A lone lysine stood out from the helix at the heart of this binding site, with an exposed strand running alongside it. The target was a MIP18 family-like domain-containing protein from Rhodothermales, and the binder was a nanobody. All the structures and outcomes described here were computed, and none was measured in an experiment.

The target sequence: MSMPVPSRLELVERLRSVIDPELGLNIVDLGLIYDLQVSPDGTVEIKLTMTTPACPMSSYIKQEVARVLQRTPGIRRGIIELVWEPPWSPYMIDPEVRRYRFPMYARYY

The starting nanobody: EVQLVESGGGVVQPGGSLRLSCAASGFTISDKVMYWYRQAAGIERELIASINTAGGAFYVDSVKGRFTISRDNSENTMYLQMNSLRAEDTGLYYCTADDEDTLEFTSDGNYGYWGQGTLVTVSS

Computed backbone of the complex, before any changes:
Amino acid sequence: MSMPVPSRLELVERLRSVIDPELGLNIVDLGLIYDLQVSPDGTVEIKLTMTTPACPMSSYIKQEVARVLQRTPGIRRGIIELVWEPPWSPYMIDPEVRRYRFPMYARYY
Amino acid sequence: EVQLVESGGGVVQPGGSLRLSCAASGFTISDKVMYWYRQAAGIERELIASINTAGGAFYVDSVKGRFTISRDNSENTMYLQMNSLRAEDTGLYYCTADDEDTLEFTSDGNYGYWGQGTLVTVSS
Repeated sequence: MSMPVPSRLELVERLRSVIDPELGLNIVDLGLIYDLQVSPDGTVEIKLTMTTPACPMSSYIKQEVARVLQRTPGIRRGIIELVWEPPWSPYMIDPEVRRYRFPMYARYY
Repeated sequence: EVQLVESGGGVVQPGGSLRLSCAASGFTISDKVMYWYRQAAGIERELIASINTAGGAFYVDSVKGRFTISRDNSENTMYLQMNSLRAEDTGLYYCTADDEDTLEFTSDGNYGYWGQGTLVTVSS
């Protein structure tokens, strides 16, 4: 019996386990996930960005995202794409996290 | 045919050094991100180092400062210099490659091509 395809929300929650090692924050709270799609056949497609373009850490994050998604029941295959548009900014950080950890960016203007 | 062949493993005492090689054929490494993984007995493969197309390197904390990844595009070969080896570095070492901006995976855990690896044993 094949496992049910996970919801997008279930995948987002699992992806919180992927930590940016320089900032010590998970990639969901950092706002690094630009798109996440799950097909009925168990194919996941995810678009990720990084806090800094051309950062060597991007290969680590890409591999860690793959590991998390691959281990998720119901996922059969996936495609991870690093994207740079729009450029990431600190205002993409989760508002709650931004208020506590980055007070200079807490106000959205 | 795409192949990656790891070599340079062996038995070494703690504090010793080894240099691993990853020779590529069937593709040119110059436009690929190259990776080293290791697998200890009973543990999943873990990424330990990578080098991007611009020469930028990433290391996991457990090897940072002790291991150096490098590439020689003219030899189509990637290297891992391992210094100050510890017992926990024992394992099978694999290399792999992917494109800078994309990664495809399947549910069986394989990303691209995996060779037989090269065994590193650190024993007193």

Residues were numbered sequentially along each chain, with no antibody scheme. In the starting model, the nanobody's CDR3 loop paired with the target's backbone at Gly78, Ile80 and Leu82, and its Asp98 formed a salt bridge with that lysine, Lys62. CDR1, CDR2 and part of the framework lay against the target's helix. This design was the initial running best.

The T102R mutant was predicted to bind the target better. Thr102, in CDR3, had rested against Glu81 on the target's strand, and arginine turned that contact into a salt bridge. The binder's Leu103 also gained a contact with the target's Ala66. A long, positive side chain probably suited the neighbouring acid better than a short, neutral one. T102R was carried forward into the running best.

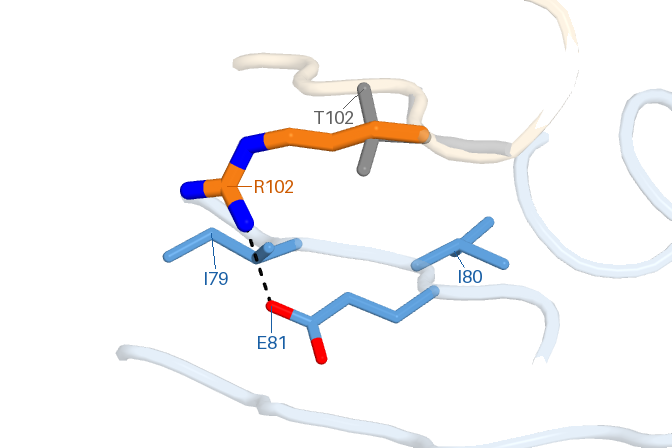
T102R beside the target's Ile79, Ile80 and Glu81, with the old side chain in gray, the new one in orange and target residues in blue. Only one of the repeated predictions is pictured each time, with dashes for its possible hydrogen bonds; only those that persist from model to model count as bonds in the text.

The F105Q substitution seemed to hurt predicted binding badly. Phe105 of CDR3 had nestled between the target's helix and strand, among residues including Ala66, Leu69, Ile75 and Ile80, while its backbone bonded to Gly78. With glutamine, the nanobody could not be placed reliably, so there were no new contacts to read. A flexible, polar amide was presumably a poor replacement for a ring in this largely greasy pocket, and the running best kept Phe105.

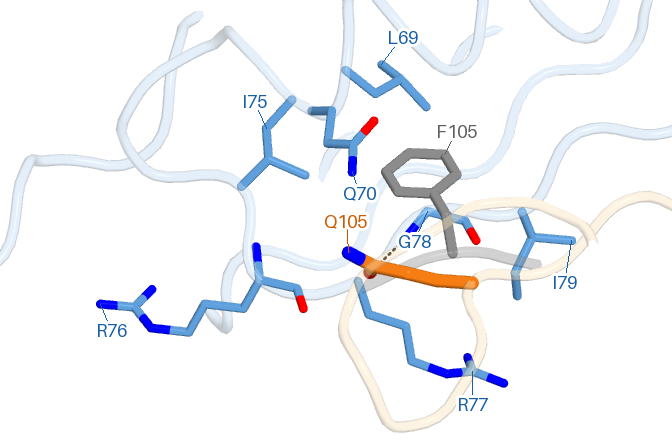
F105Q with the target's Leu69, Gln70 and the stretch from Ile75 to Ile79.

For S50Y, in CDR2, the binding prediction was essentially no change. Serine had made a hydrogen bond to the target's Ser59. Tyrosine instead bonded to the backbone of the target's Pro56 and leaned on Ser59 and Tyr60. Elsewhere, the binder's Phe58 lost contact with Pro56, and its Glu104 with the target's Ile79. The gains and losses may have cancelled, and the running best stayed as it was.

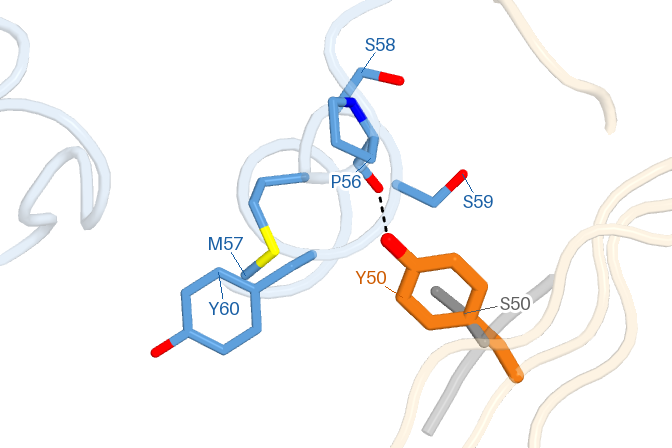
S50Y next to the target's residues from Pro56 to Tyr60.

When L103E was introduced into the running best, modelled binding declined. This CDR3 leucine had lain against the target's Lys62, Gln63, Ala66 and Ile80. Glutamate kept the backbone pairing with Ile80 and added a hydrogen bond to Gln63, but gave up the packing and formed no salt bridge with Lys62. The new bond probably could not repay the loss of a snug nonpolar fit. The substitution was dropped.

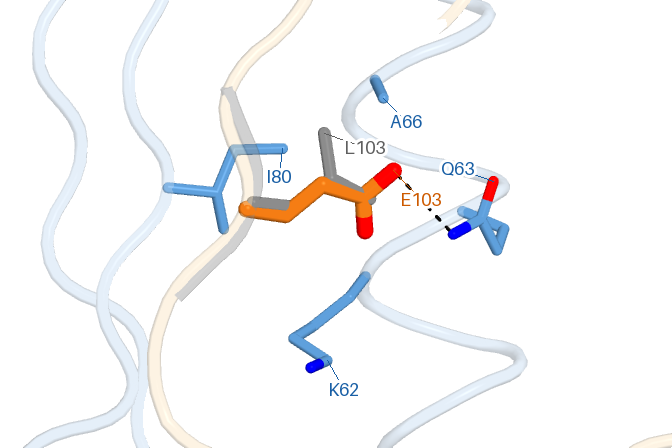
L103E among the target's Lys62, Gln63, Ala66 and Ile80.

The mutant combining L103W and N110M, both in CDR3, was expected to bind worse. Tryptophan still touched the target's Lys62 and Ile80 and reached Leu82, but lost leucine's contacts with Gln63 and Ala66. The binder's Tyr35 and Asp98 also lost interactions with Gln63. Asn110 had only grazed the target's Gln70, and methionine found no stable partner. The large ring may have fitted poorly against the helix, though the two substitutions could not be judged separately. Neither was kept.

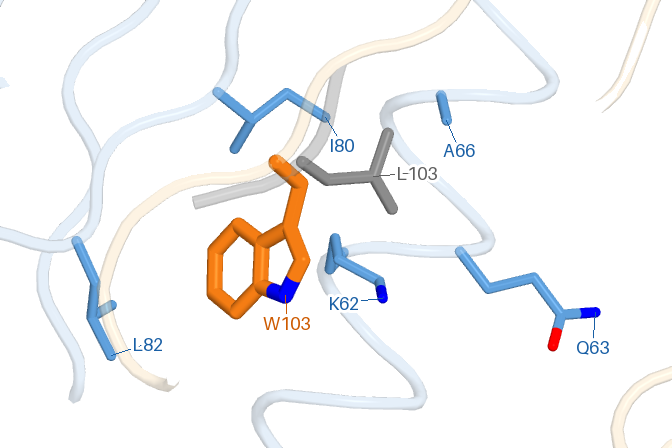
L103W with the target's Lys62, Gln63, Ala66, Ile80 and Leu82.

Together, F105W and T106E seemed to do little to computed binding. Tryptophan occupied much the same pocket as phenylalanine, reaching the target's Val44 and leaving Ile75. Next door in CDR3, Glu106 traded threonine's backbone hydrogen bond to the target's Gln70 for a salt bridge with Arg77. The pocket apparently had room for a larger aromatic, but the pair did not displace the running best.

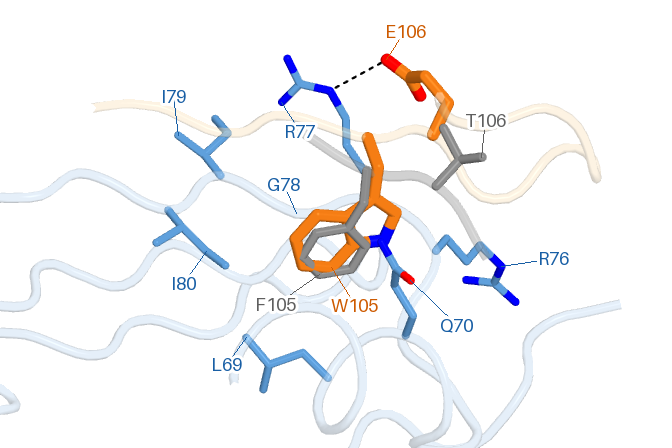
F105W and T106E beside the target's Leu69, Gln70 and the stretch from Arg76 to Ile80.

The binding prediction for A57I with D98E was a loss. Position 57, in CDR2, only brushed the target's Pro56 with either side chain. In CDR3, Glu98 preserved the salt bridge to the target's Lys62 but lacked aspartate's hydrogen bond to Gln63. One extra methylene may have left the acid unable to serve both partners, although a cost from the isoleucine could not be excluded. Both were discarded.

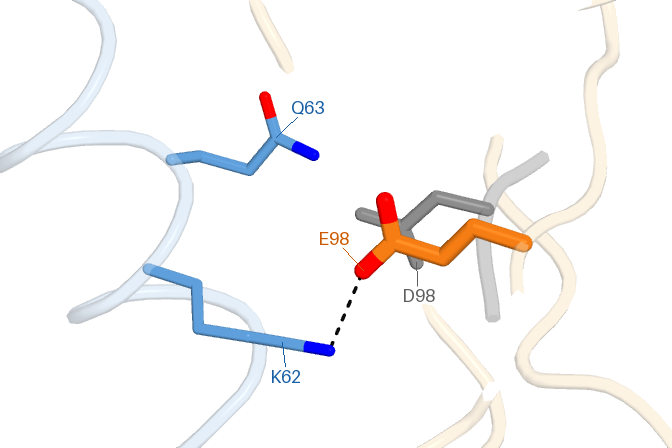
D98E with the target's Lys62 and Gln63.

When D99P and T106D went into CDR3 of the running best, predicted binding held steady. Both positions had bonded to the target through their backbones, 99 to Lys62 and 106 to Gln70, and both bonds survived. The binder's Ser107 gained a backbone bond to Gln70 and stopped resting on the target's Arg76. Contacts made by the main chain can tolerate new side chains, which may explain the flat result. The pair was not carried forward.

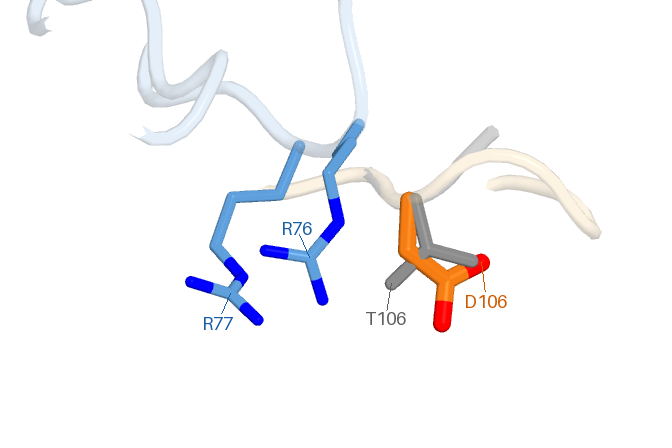
T106D near the target's Arg76 and Arg77.

The mutant carrying S50P and D101P was predicted to bind about as well as the running best. Pro50 exchanged serine's hydrogen bond for packing against the target's Ser59 and Tyr60. In CDR3, Pro101 retained aspartate's packing and backbone pairing with the target's Leu82, though the neighbouring Glu100 lost its backbone bond to Lys62. The rigid rings appeared to be tolerated without a net benefit, and neither was adopted.

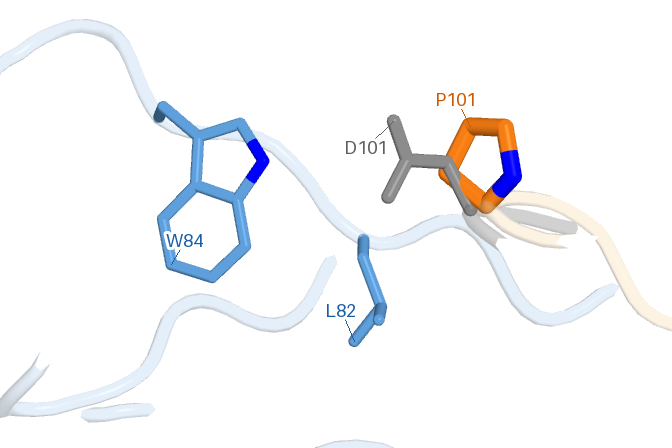
D101P beside the target's Leu82 and Trp84.

Pairing D101M with F105Y seemed to hurt modelled binding. Met101 kept the contacts with the target's Leu82 and extended to Trp84. Tyr105 made a hydrogen bond to the backbone of the target's Gln70 but lost phenylalanine's packing against Ala66, Ile75, Arg77 and Ile80. Satisfying the hydroxyl may have pulled the ring out of its best position, but methionine could also have contributed. The running best was unchanged.

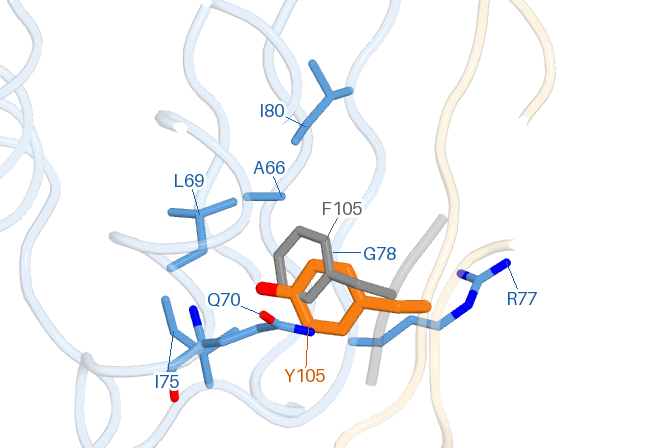
F105Y among the target's Ala66, Leu69, Gln70, Ile75, Arg77, Gly78 and Ile80.

For D101Y with N110D, the computed verdict on binding was no real change. Tyr101 held on to the target's Leu82 and added contact with Trp84, while Asp110 lost asparagine's faint touch on the target's Gln70. Covering more hydrophobic surface at this end of the strand brought no evident reward, and the pair was set aside.

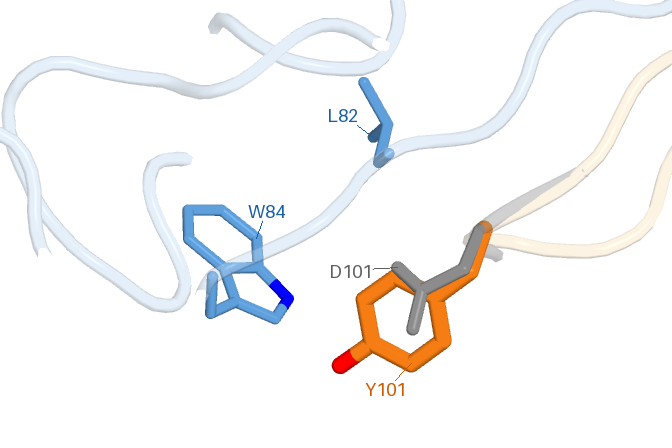
D101Y with the target's Leu82 and Trp84.

When D101M and N110L were introduced together, predicted binding declined. Met101 again added the target's Trp84 to its Leu82 contact, and Leu110 skimmed the target's Ala66 where asparagine had skimmed Gln70. The binder's Leu103 lost its own contact with Ala66. These small shifts did not clearly explain the decline, and neither substitution was retained.

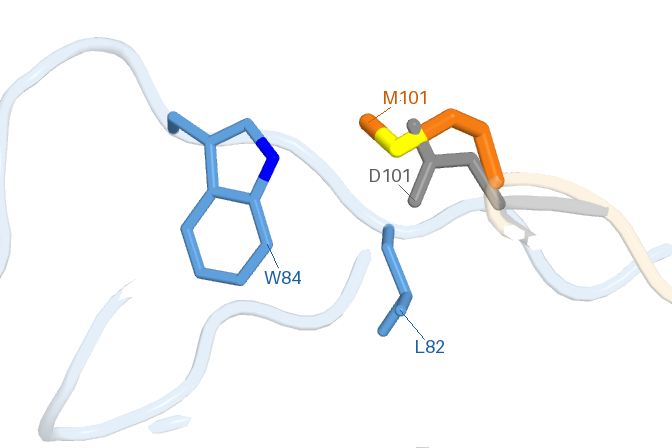
D101M next to the target's Leu82 and Trp84.

The mutant with D98W and F105S was expected to bind far worse. Trp98 made no lasting contact, forfeiting the salt bridge to the target's Lys62 and the hydrogen bond to Gln63. Ser105 kept the backbone pairing with the target's Gly78 and bonded to Gln70, but all of the ring's packing was gone. The binder's Arg102 also ended up near the target's similarly charged Arg77. Removing a charge pair and emptying the pocket were both plausible causes, and the mutant was rejected.

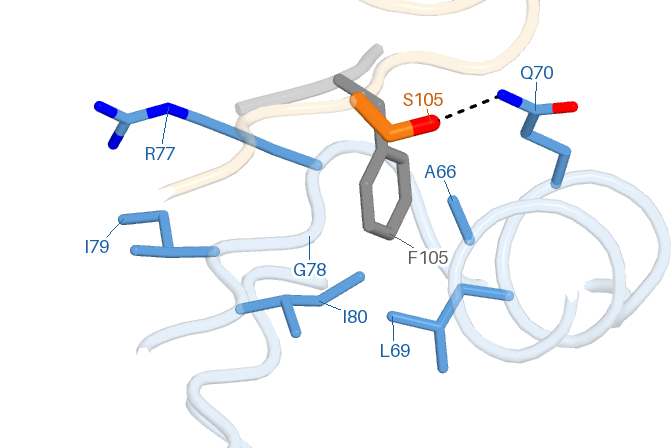
F105S with the target's Ala66, Leu69, Gln70 and the strand from Arg77 to Ile80.

The G109Y substitution, in CDR3, seemed to make little difference to predicted binding. Glycine's backbone had bonded to the target's Gln70, whereas tyrosine made only glancing contact with it. The binder's Tyr111 settled against the target's Ala66, perhaps offsetting the lost bond. The running best kept its glycine.

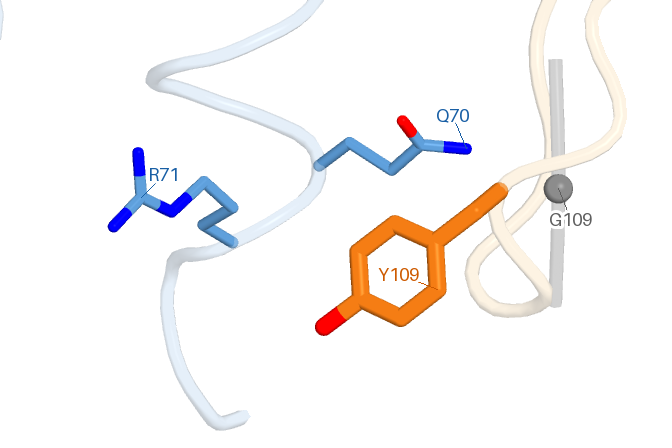
G109Y near the target's Gln70 and Arg71.

The binding prediction for Y35N with F105W was a gain. Tyr35, in CDR1, had pressed against the target's Ser59 and Gln63 and hydrogen-bonded to the latter. The smaller asparagine scarcely reached either, while the binder's framework Tyr37 gained packing against Gln63 and its Ser50 lost the bond to Ser59. Trp105 filled the pocket, again touching the target's Val44 in place of Ile75.

A larger ring might have filled that space more fully, but F105W had been neutral alongside T106E, so it could not take the credit alone. Both substitutions joined T102R in the new running best.

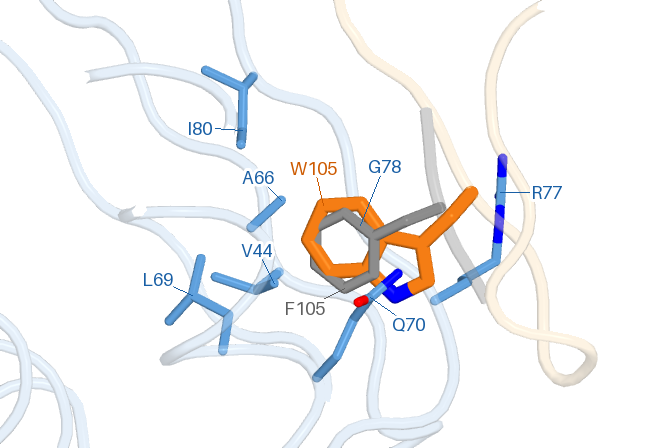
F105W among the target's Val44, Ala66, Leu69, Gln70, Arg77, Gly78 and Ile80.

When S50Y and N110D were added to this running best, modelled binding improved. Ser50 had by now been only loosely in touch with the target's Pro56 and Ser59. Tyrosine spanned the gap, bonding to the backbone of Pro56 and Tyr60 and lying against Ser59 and Tyr60. Asp110 formed a hydrogen bond to the target's Gln70, where asparagine had held no stable contact.

Each substitution had appeared earlier in a neutral mutant, so context probably mattered. This time, serine had no hydrogen bond to surrender and aspartate found a partner. Their shares of the gain were unknown, and both were carried forward.

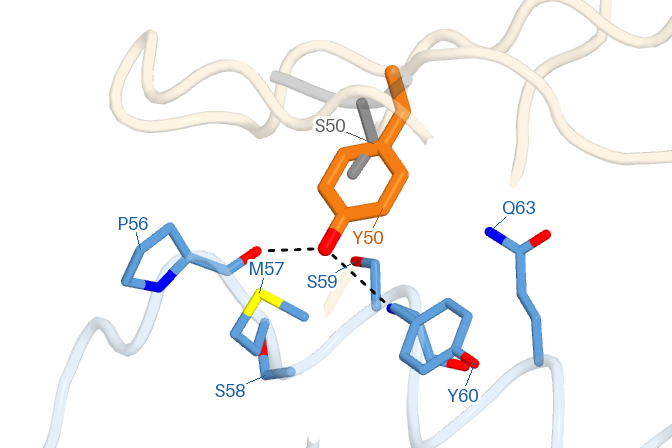
S50Y beside the target's Gln63 and the stretch from Pro56 to Tyr60.

Combining W105F with T106D seemed to hurt computed binding severely. The restored phenylalanine touched the same target residues as tryptophan had, plus Ile75 and Arg77, and position 106 stayed at the fringe of the target's Arg76 and Arg77. Further along CDR3, however, Asp110 lost its bond to the target's Gln70 and Tyr111 came away from Ala66. The loop may have settled differently, but the contacts did not account for so large a drop. The running best stood.

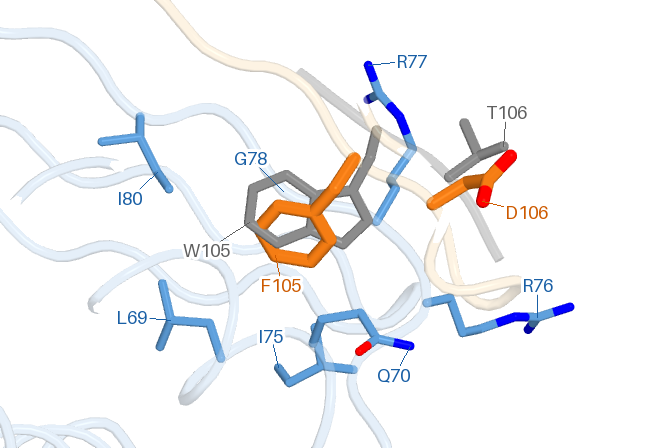
W105F and T106D with the target's Leu69, Gln70, Ile75, Arg76, Arg77, Gly78 and Ile80.

The best design overall carried Y35N, S50Y, T102R, F105W and N110D. It was predicted to bind far better than the starting nanobody, and its interface was modelled with confidence.

Its sequence: EVQLVESGGGVVQPGGSLRLSCAASGFTISDKVMNWYRQAAGIERELIAYINTAGGAFYVDSVKGRFTISRDNSENTMYLQMNSLRAEDTGLYYCTADDEDRLEWTSDGDYGYWGQGTLVTVSS

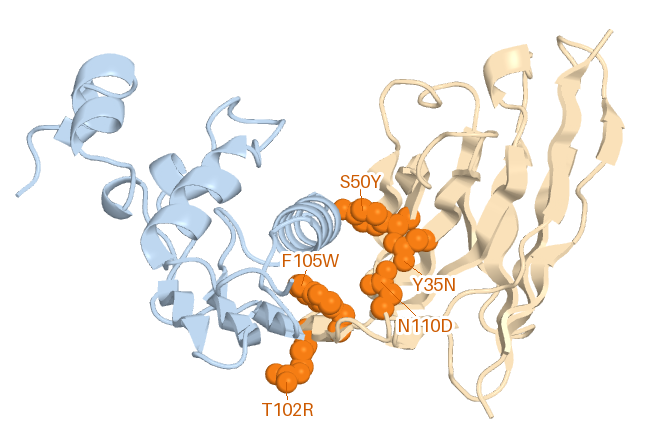
The whole final complex, with the target in pale blue, the binder in pale orange and the side chains that differ from the start as orange spheres.

Against this target, the predictions favored a CDR3 that paired its backbone with the exposed strand and placed hydrophobic side chains between strand and helix. Binder position 105 called for a large, mostly nonpolar aromatic, with tryptophan in the best design, and position 103 did best with leucine. Around that core, the models favored complementary charges: aspartate at 98 for the target's Lys62, and arginine at 102 for its Glu81, the only gain traced to a single substitution. Along the helix, the preferred combination had asparagine at binder position 35, tyrosine at 50 against the target's Ser59 and Tyr60, and aspartate at 110 within reach of its Gln70.

The clearest things the predictions disfavored were glutamine at binder position 105 and glutamate at 103. Serine or tyrosine at 105, tryptophan at 103, larger residues at 98, methionine at 101 and greasy residues at 110 appeared only in losing pairs, which made them suspects without individual proof. The same caution applied to restoring Phe105 alongside Asp106 in the best design. Reaching for the target's Trp84 brought no predicted gain, and mutants that traded core hydrophobic packing for a new hydrogen bond consistently fared worse in the models.